The site in this case posed a problem of mixed chemistry: a largely helical surface on which methionines and a phenylalanine lay beside acidic, basic and amide side chains. A binder had to cover the nonpolar parts while replacing the water it stripped from the polar ones. The target was a large polyvalent protein-associated domain-containing protein from Lachnospiraceae, possibly just one domain of it, and the binder was a nanobody. Every structure and binding outcome described here was computed, not measured.

The target sequence was: MAKLKEYKNGIVGIKHGIYYVVAGNGETFDIIDKEKNLIEDGFDTIGDAEWKIDKLTADEELSEYIEKASQLTIGQLTGKMMEIFNTWDGKVMPKEEKKKLGIVETIRNRKAKKLAL

The starting nanobody, numbered sequentially along its chain, was: QVQLVESGGGSAQPGGSLRLSCAVSGSNFYILDMGWFRQAPGKQRELVARITQFLGETNYADSVKGRFTISRDNGWNTVYLQSNSLKPEDSAVYYCNVEAFNKGDYGPYNYWGQGTQVTVSS

The predicted pose of the binder on its target:
């Protein structure tokens, strides 16, 4: 069972990724950011809130990754694919890396299709 | 190093079929994509079909959509072009193309086959 901590910014809770799990109303827990903005409330357990943070972080990162990858040239996208293949050569590629590789390949293919007609 | 072995070209009558194959051999490389290009006399080389390595996404020239199918074998680095409903306009030299790089960071390079003639009688 995780214990609540007091952080330098005055938040009392549990830091999880870029968010904090804090005490909510009654025996519930809330998610806030580092500026104390409420993200979502009403979690029954700290674990439920942490699971939600993991989903939020993954979704935000993937959306940001897509936006950034869409700005890259075919050469830069090719370089990212080569880096991913080399990094995971002979290893089991994590699910998140497979998603990124698929995104890069899709965007690269769309850009290459435009150049070929 | 990457080496390409093409097969399956030849003559056909209109409405006929041919299956082109390209086996990619060598060691210590990754393929990014594979495909087929063709060149008729007096024309520029054009993309016919390509398939991406990871997701297997395909792209076809408009002139072959619905008639040609690109595919590959899992783990054997072989690409196929099943060419159905052939027309005299499909007559050309067909080239296998592979974009690949050596493990570590060499590449990517485009590798081309020697080409194989496809002739559809008029």
């Amino acid at each position: 069972m995780a214990k609540l901590k007091e952080y330098k910014n005055g938040i009392v809770g549990i830091k999880h990724g870029i968010y904090y799990v804090v005490a909510g109303n009654g025996e519930t827990f809330d998610i806030i950011d580092k500026e104390k903005n409420l993200i979502e409330d009403g979690f029954d357990t700290i674990g439920d809130a942490e699971w939600k943070i993991d989903k939020l972080t993954a979704d935000e990162e993937l959306s940001e990754y897509i936006e950034k990858a869409s700005q890259l040239t075919i050469g830069q996208l090719t370089g990212k694919m080569m880096e991913i293949f080399n990094t995971w050569d002979g290893k089991v590629m994590p699910k998140e890396e497979k998603k990124k590789l698929g995104i890069v390949e899709t965007i690269r293919n769309r850009k290459a299709k435009k150049l070929a007609l | 190093q990457v080496q390409l072995v093409e097969s399956g070209g030849g003559s056909a009558q209109p409405g006929g079929s041919l299956r082109l194959s390209c086996a990619v051999s060598g060691s210590n490389f990754y393929i990014l994509d594979m495909g087929w290009f063709r060149q008729a006399p007096g024309k520029q080389r054009e993309l016919v079909a390509r398939i991406t390595q990871f997701l297997g996404e395909t792209n076809y020239a408009d002139s072959v959509k619905g008639r040609f199918t690109i595919s590959r074998d899992n783990g054997w680095n072989t690409v196929y072009l099943q060419s159905n409903s052939l027309k005299p306009e499909d007559s050309a030299v067909y080239y296998c193309n592979v974009e690949a790089f050596n493990k570590g960071d060499y590449g990517p390079y485009n590798y081309w086959g020697q080409g194989t003639q496809v002739t559809v009688s008029s």

Each variant was made from the parent, the best design up to that point, and compared with it. All mutations were in the nanobody, in the loops CDR1, CDR2 and CDR3.

K103F replaced a CDR3 lysine that lay against the target's D89 and formed a salt bridge with it. The predicted outcome was a large loss of binding. No reliable complex emerged, plausibly because a phenyl ring offered the carboxylate neither a countercharge nor a hydrogen bond.

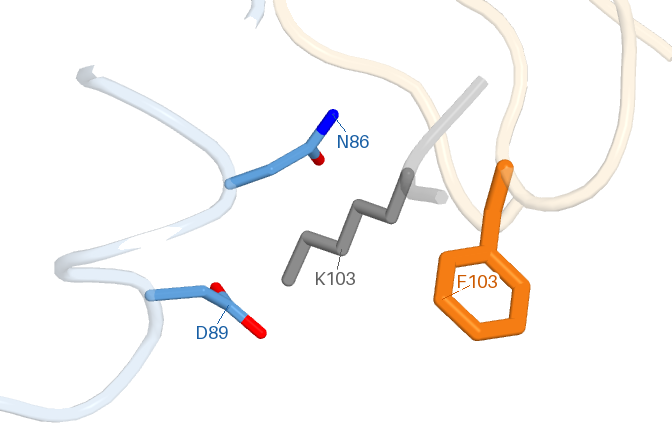
K103F is laid onto the parent's pose near target N86 and D89, with the old side chain gray, the new one orange and target residues blue. Throughout, dashed lines are the polar contacts of just the one model drawn; the text follows the consensus of the predictions, so the two can differ.

P108T changed a CDR3 proline that rested on the target's T78 and M82. Against the parent, the computed result was a wash. Threonine only grazed those residues, and in the binder R50 gained a hydrogen bond to target N109 while L55 lost its packing on target E105. Close packing by this proline seemed dispensable, but the parent was kept.

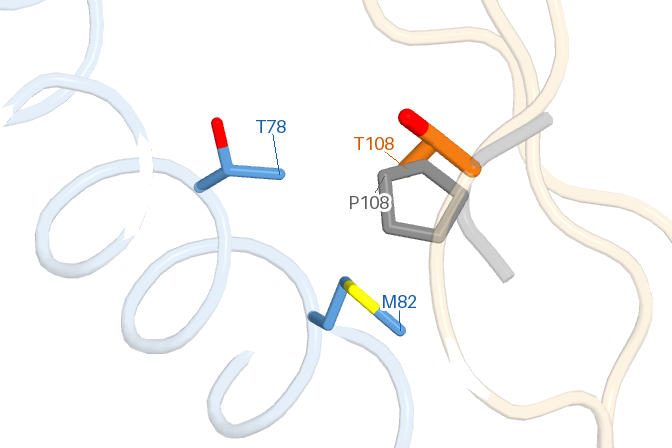
P108T is shown with target T78 and M82.

Y30Q removed a CDR1 tyrosine that touched the target's F85 and D89 and hydrogen-bonded to the latter. With glutamine in the sequence, predicted affinity was higher, and this variant became the parent. Q30 kept only the F85 contact. The binder's L55 also stopped packing on target E105, and its E57 lost a hydrogen bond to target T106. These lost contacts did not explain the gain, though a flexible polar side chain may have suited the border of the nonpolar patch.

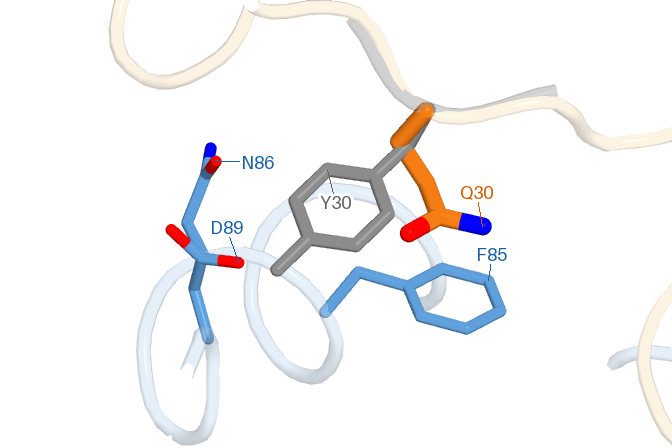
Y30Q is shown with target F85, N86 and D89.

Q30V and L55T came together. Q30 had touched target F85, while L55, in CDR2, lay on target G102 and bonded to target E105 through its backbone. The variant was predicted to lose affinity. Both new residues preserved those contacts, and threonine even added a hydrogen bond to E105, so the contacts gave no reason for the loss. This variant could not separate the two mutations' effects.

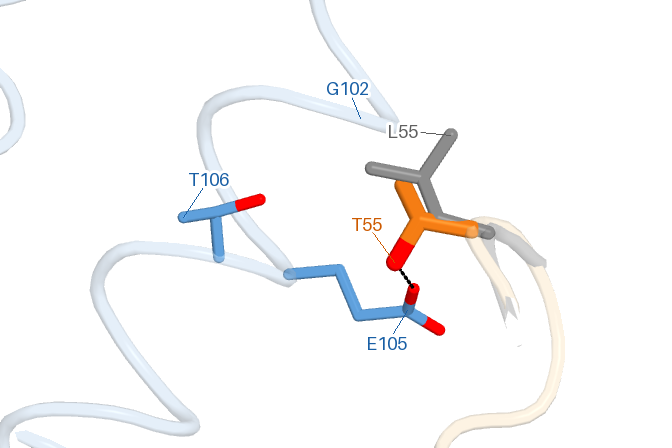
L55T, one mutation of the pair, is shown with target G102, E105 and T106.

L55M altered the same leucine over target G102 and E105. Modelled engagement with the target remained steady. Methionine kept both interactions and added packing on E105, apparently an even trade between similar nonpolar side chains. Leucine stayed.

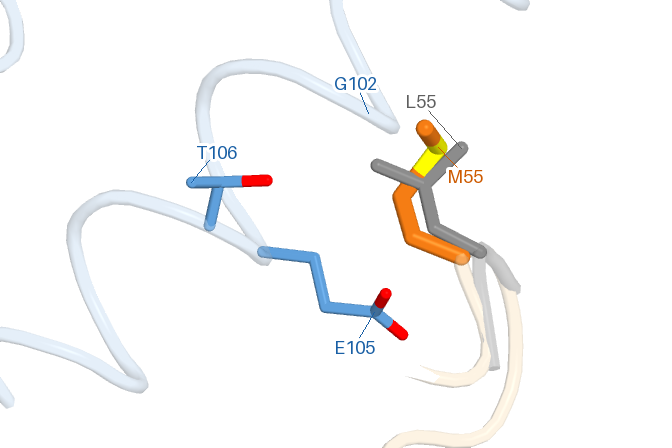
L55M is shown with target G102, E105 and T106.

L32Q replaced the CDR1 leucine seated on the target's M81 and F85. It made the nanobody a far worse binder in the prediction, which found no dependable arrangement of the two proteins. An amide pressed against these nonpolar groups would probably have lost its water without finding new partners.

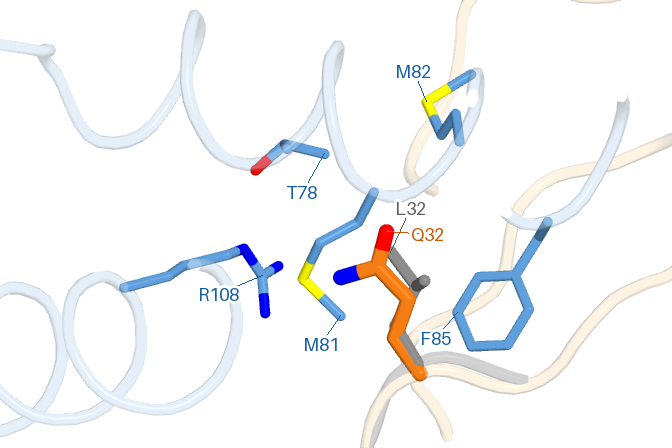
L32Q is laid onto the parent's pose beside target T78, M81, M82, F85 and R108.

Q53I and F54W changed adjacent CDR2 residues. Both had made backbone hydrogen bonds to target E105, and F54 had also lain against target K98, L101 and G102. The predicted outcome was a gain in binding, and the pair was carried forward. The backbone bonds survived, and I53 reached target F85. W54 gave up G102 but spanned the target's F85, M93, K98 and L101, hydrogen-bonding to the K98 backbone. Broader nonpolar cover and the indole's hydrogen-bond donor probably helped, although neither mutation was tested alone.

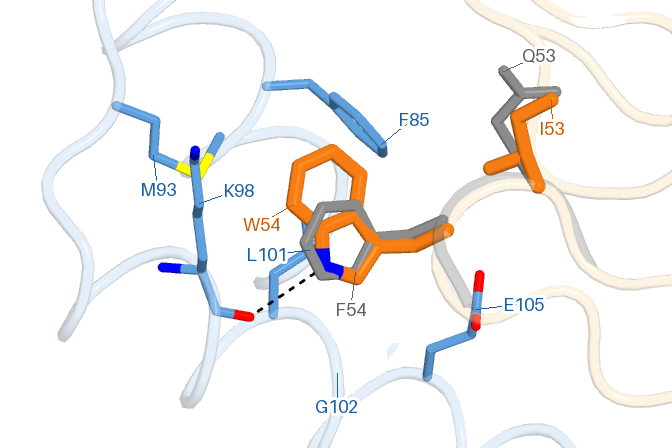
Q53I and F54W are shown with target F85, M93, K98, L101, G102 and E105.

L55M was tried in this new parent, where leucine still met target G102 and E105. The computed comparison showed no real difference. Methionine again added packing on E105, evidently to little effect, and was not adopted.

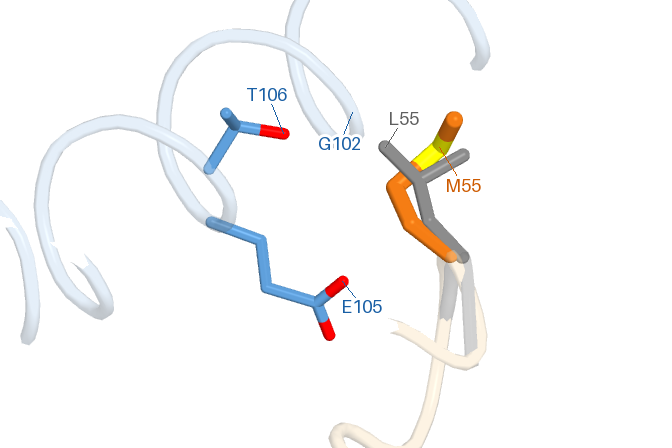
L55M is shown near target G102, E105 and T106.

Q30L and F101P together changed the glutamine on target F85 and a CDR3 phenylalanine that covered target M82 and F85. Once both were present, predicted affinity was far lower, and no credible pose was found. Proline would have removed an aromatic surface and constrained the loop, but the leucine might also have contributed.

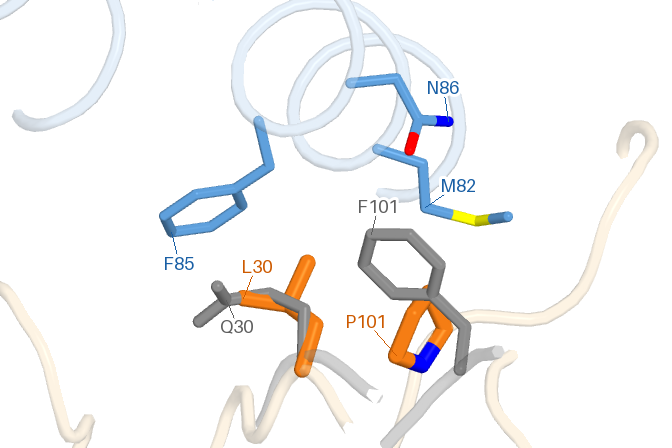
Q30L and F101P are laid onto the parent's pose near target M82, F85 and N86.

Q30V, now alone, replaced the glutamine touching target F85. The variant was predicted to lose much of its affinity. Valine still touched F85, but the nanobody shifted and its I53 lost contact with that ring. A short, branched side chain perhaps seated CDR1 differently. The result also made valine a suspect in the earlier pairing with L55T.

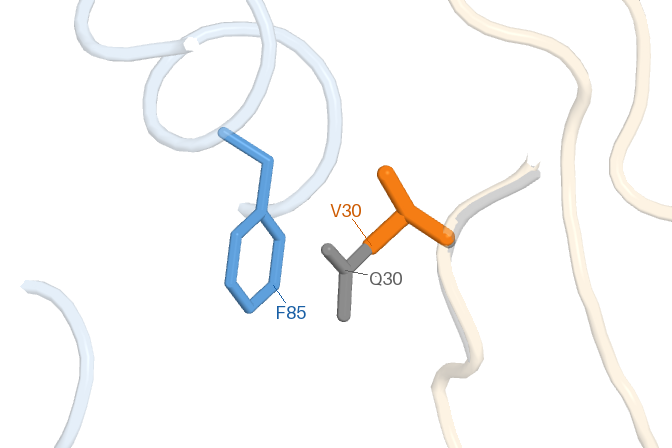
Q30V is shown with target F85.

F101N exchanged the binder's phenyl ring over target M82 and F85 for a small amide. Modelled engagement faded sharply, leaving no trustworthy complex. With no accompanying mutation, the result suggested that this patch needed a large nonpolar partner.

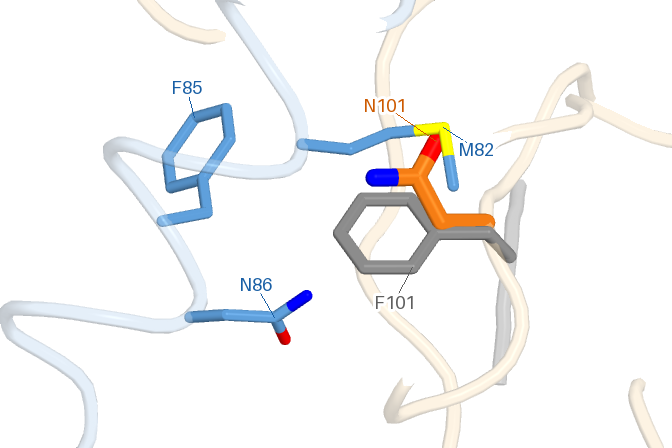
F101N is laid onto the parent's pose beside target M82, F85 and N86.

P108N changed the CDR3 proline, which in this parent rested on target T78. The mutation made predicted binding far worse. Asparagine merely brushed the target's R108. Although the binder's Q30 gained contact with target M82, its L32 left target M81 and F85, and its D33 lost a salt bridge to target R108. Since threonine had been tolerated in an earlier parent, the cause was probably this wider disturbance more than the absence of proline itself.

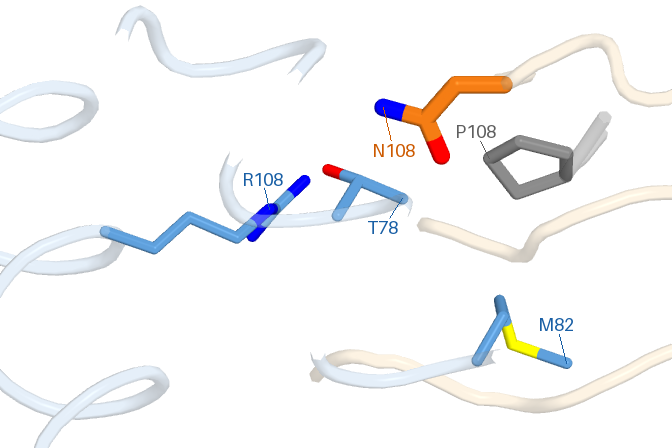
The binder's P108N is shown with target T78, M82 and R108.

L32Y put a tyrosine in place of the leucine on target M81 and F85. The computed outcome was a large loss of binding, with no convincing pose. Taken with L32Q, this suggested a space that accepted neither added polarity nor added bulk easily.

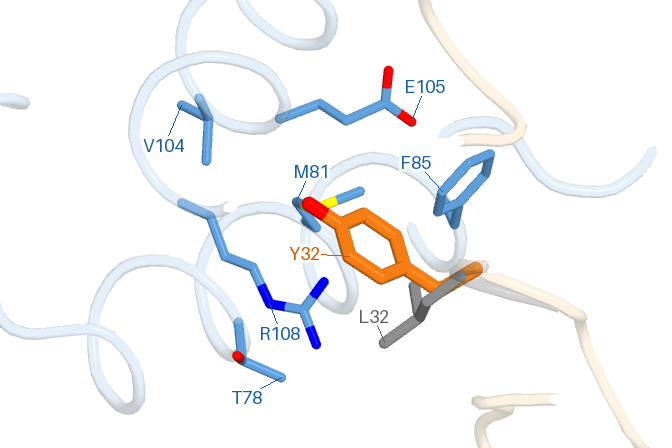
L32Y is laid onto the parent's pose among target T78, M81, F85, V104, E105 and R108.

E57W replaced a CDR2 glutamate that hydrogen-bonded to target N109. Relative to the parent, the prediction was a gain, and this variant became the new parent. Tryptophan gave up that bond but packed against the target's T106 and N109 and hydrogen-bonded to T106. The indole probably suited this polar stretch of helix because it covered surface while still offering a donor, without the cost of desolvating a charge.

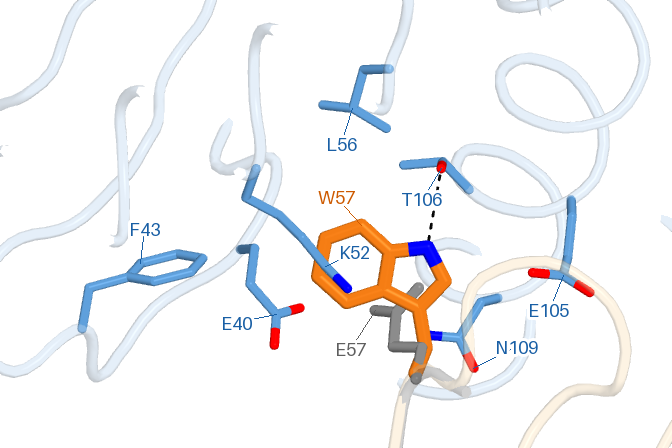
E57W is shown with the old binder laid onto the new pose, near target E40, F43, K52, L56, E105, T106 and N109.

L55M was then tested with W57 present, the leucine still lying on target G102 and bonding to target E105 through its backbone. With methionine in place, predicted affinity was essentially unchanged. The extra packing on E105 reappeared without evident benefit, and the parent stood.

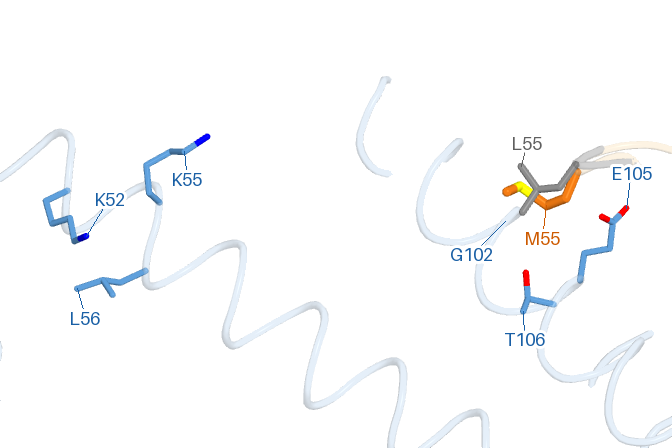
L55M is shown with target K52, K55, L56, G102, E105 and T106.

L55V shortened that same leucine beside target G102 and E105. The variant was predicted to keep the parent's affinity. Valine retained the contacts and also packed on E105. The position's tolerance probably reflected a hydrogen bond made by the backbone, which any of these residues could supply. Leucine was retained.

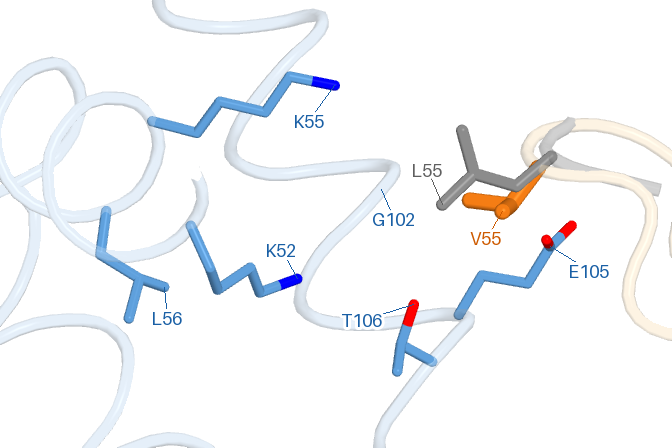
L55V is shown with target K52, K55, L56, G102, E105 and T106.

T52F replaced a CDR2 threonine that fitted against the target's E105 and N109 and hydrogen-bonded to E105. Predicted engagement fell steeply, and no reliable binding geometry remained. Phenylalanine removed the hydroxyl and probably crowded a space suited to a small residue.

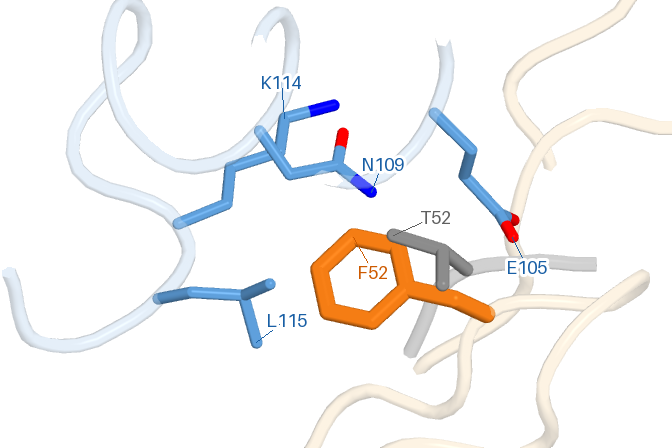
T52F is shown with target E105, N109, K114 and L115.

L32P substituted proline for the leucine on target M81 and F85. The nanobody was predicted to bind far worse and could not be placed with confidence. Proline was nonpolar, but it had less reach and may have distorted CDR1. Leucine thus seemed to matter for its shape as well as its hydrophobicity.

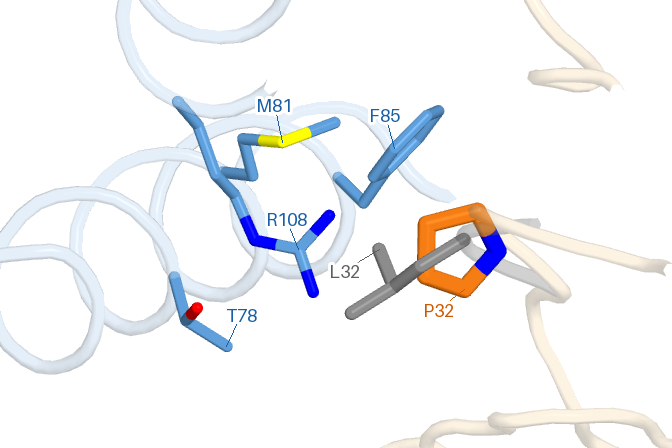
L32P is laid onto the parent's pose near target T78, M81, F85 and R108.

The best design overall carried Y30Q, Q53I, F54W and E57W. It was predicted to bind far better than the starting nanobody, although confidence in its modelled interface was only moderate.

Its sequence was: QVQLVESGGGSAQPGGSLRLSCAVSGSNFQILDMGWFRQAPGKQRELVARITIWLGWTNYADSVKGRFTISRDNGWNTVYLQSNSLKPEDSAVYYCNVEAFNKGDYGPYNYWGQGTQVTVSS

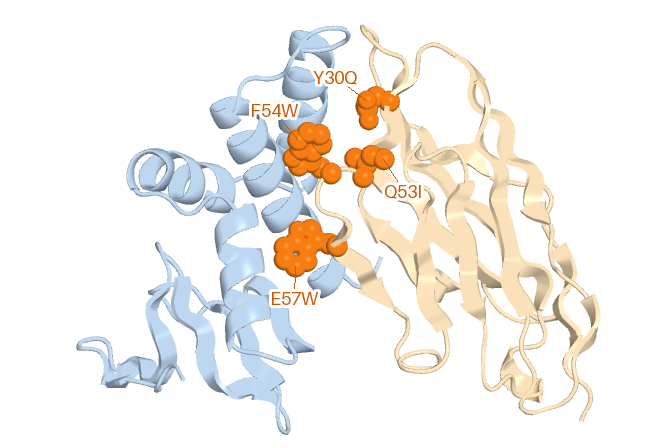
The whole final complex is shown with the target pale blue, the binder pale orange and the side chains that differ from the start as orange spheres.

The predictions favored a binder that surrounded the target's F85 and neighboring methionines with well-fitted nonpolar groups: leucine at 32, phenylalanine at 101, and the isoleucine and tryptophan pair at 53 and 54. Glutamine was preferred at binder position 30, and tryptophan at 57 against target T106 and N109. The polar contacts to preserve were binder K103 with target D89, and the small, hydroxyl-bearing binder T52 with target E105. Salt bridges from binder D33 and E99 to target R108 were also present, though never tested directly.

Binder position 55 accepted leucine, methionine or valine, and 108 tolerated threonine in the starting design. The predictions argued against polar, bulkier or proline replacements at 32, a small amide at 101 or 108, valine at 30, and phenylalanine at 52 or 103. Aromatic bulk was favored where it could spread over the target and still form a hydrogen bond, and disfavored where it displaced a snug fit or a salt bridge.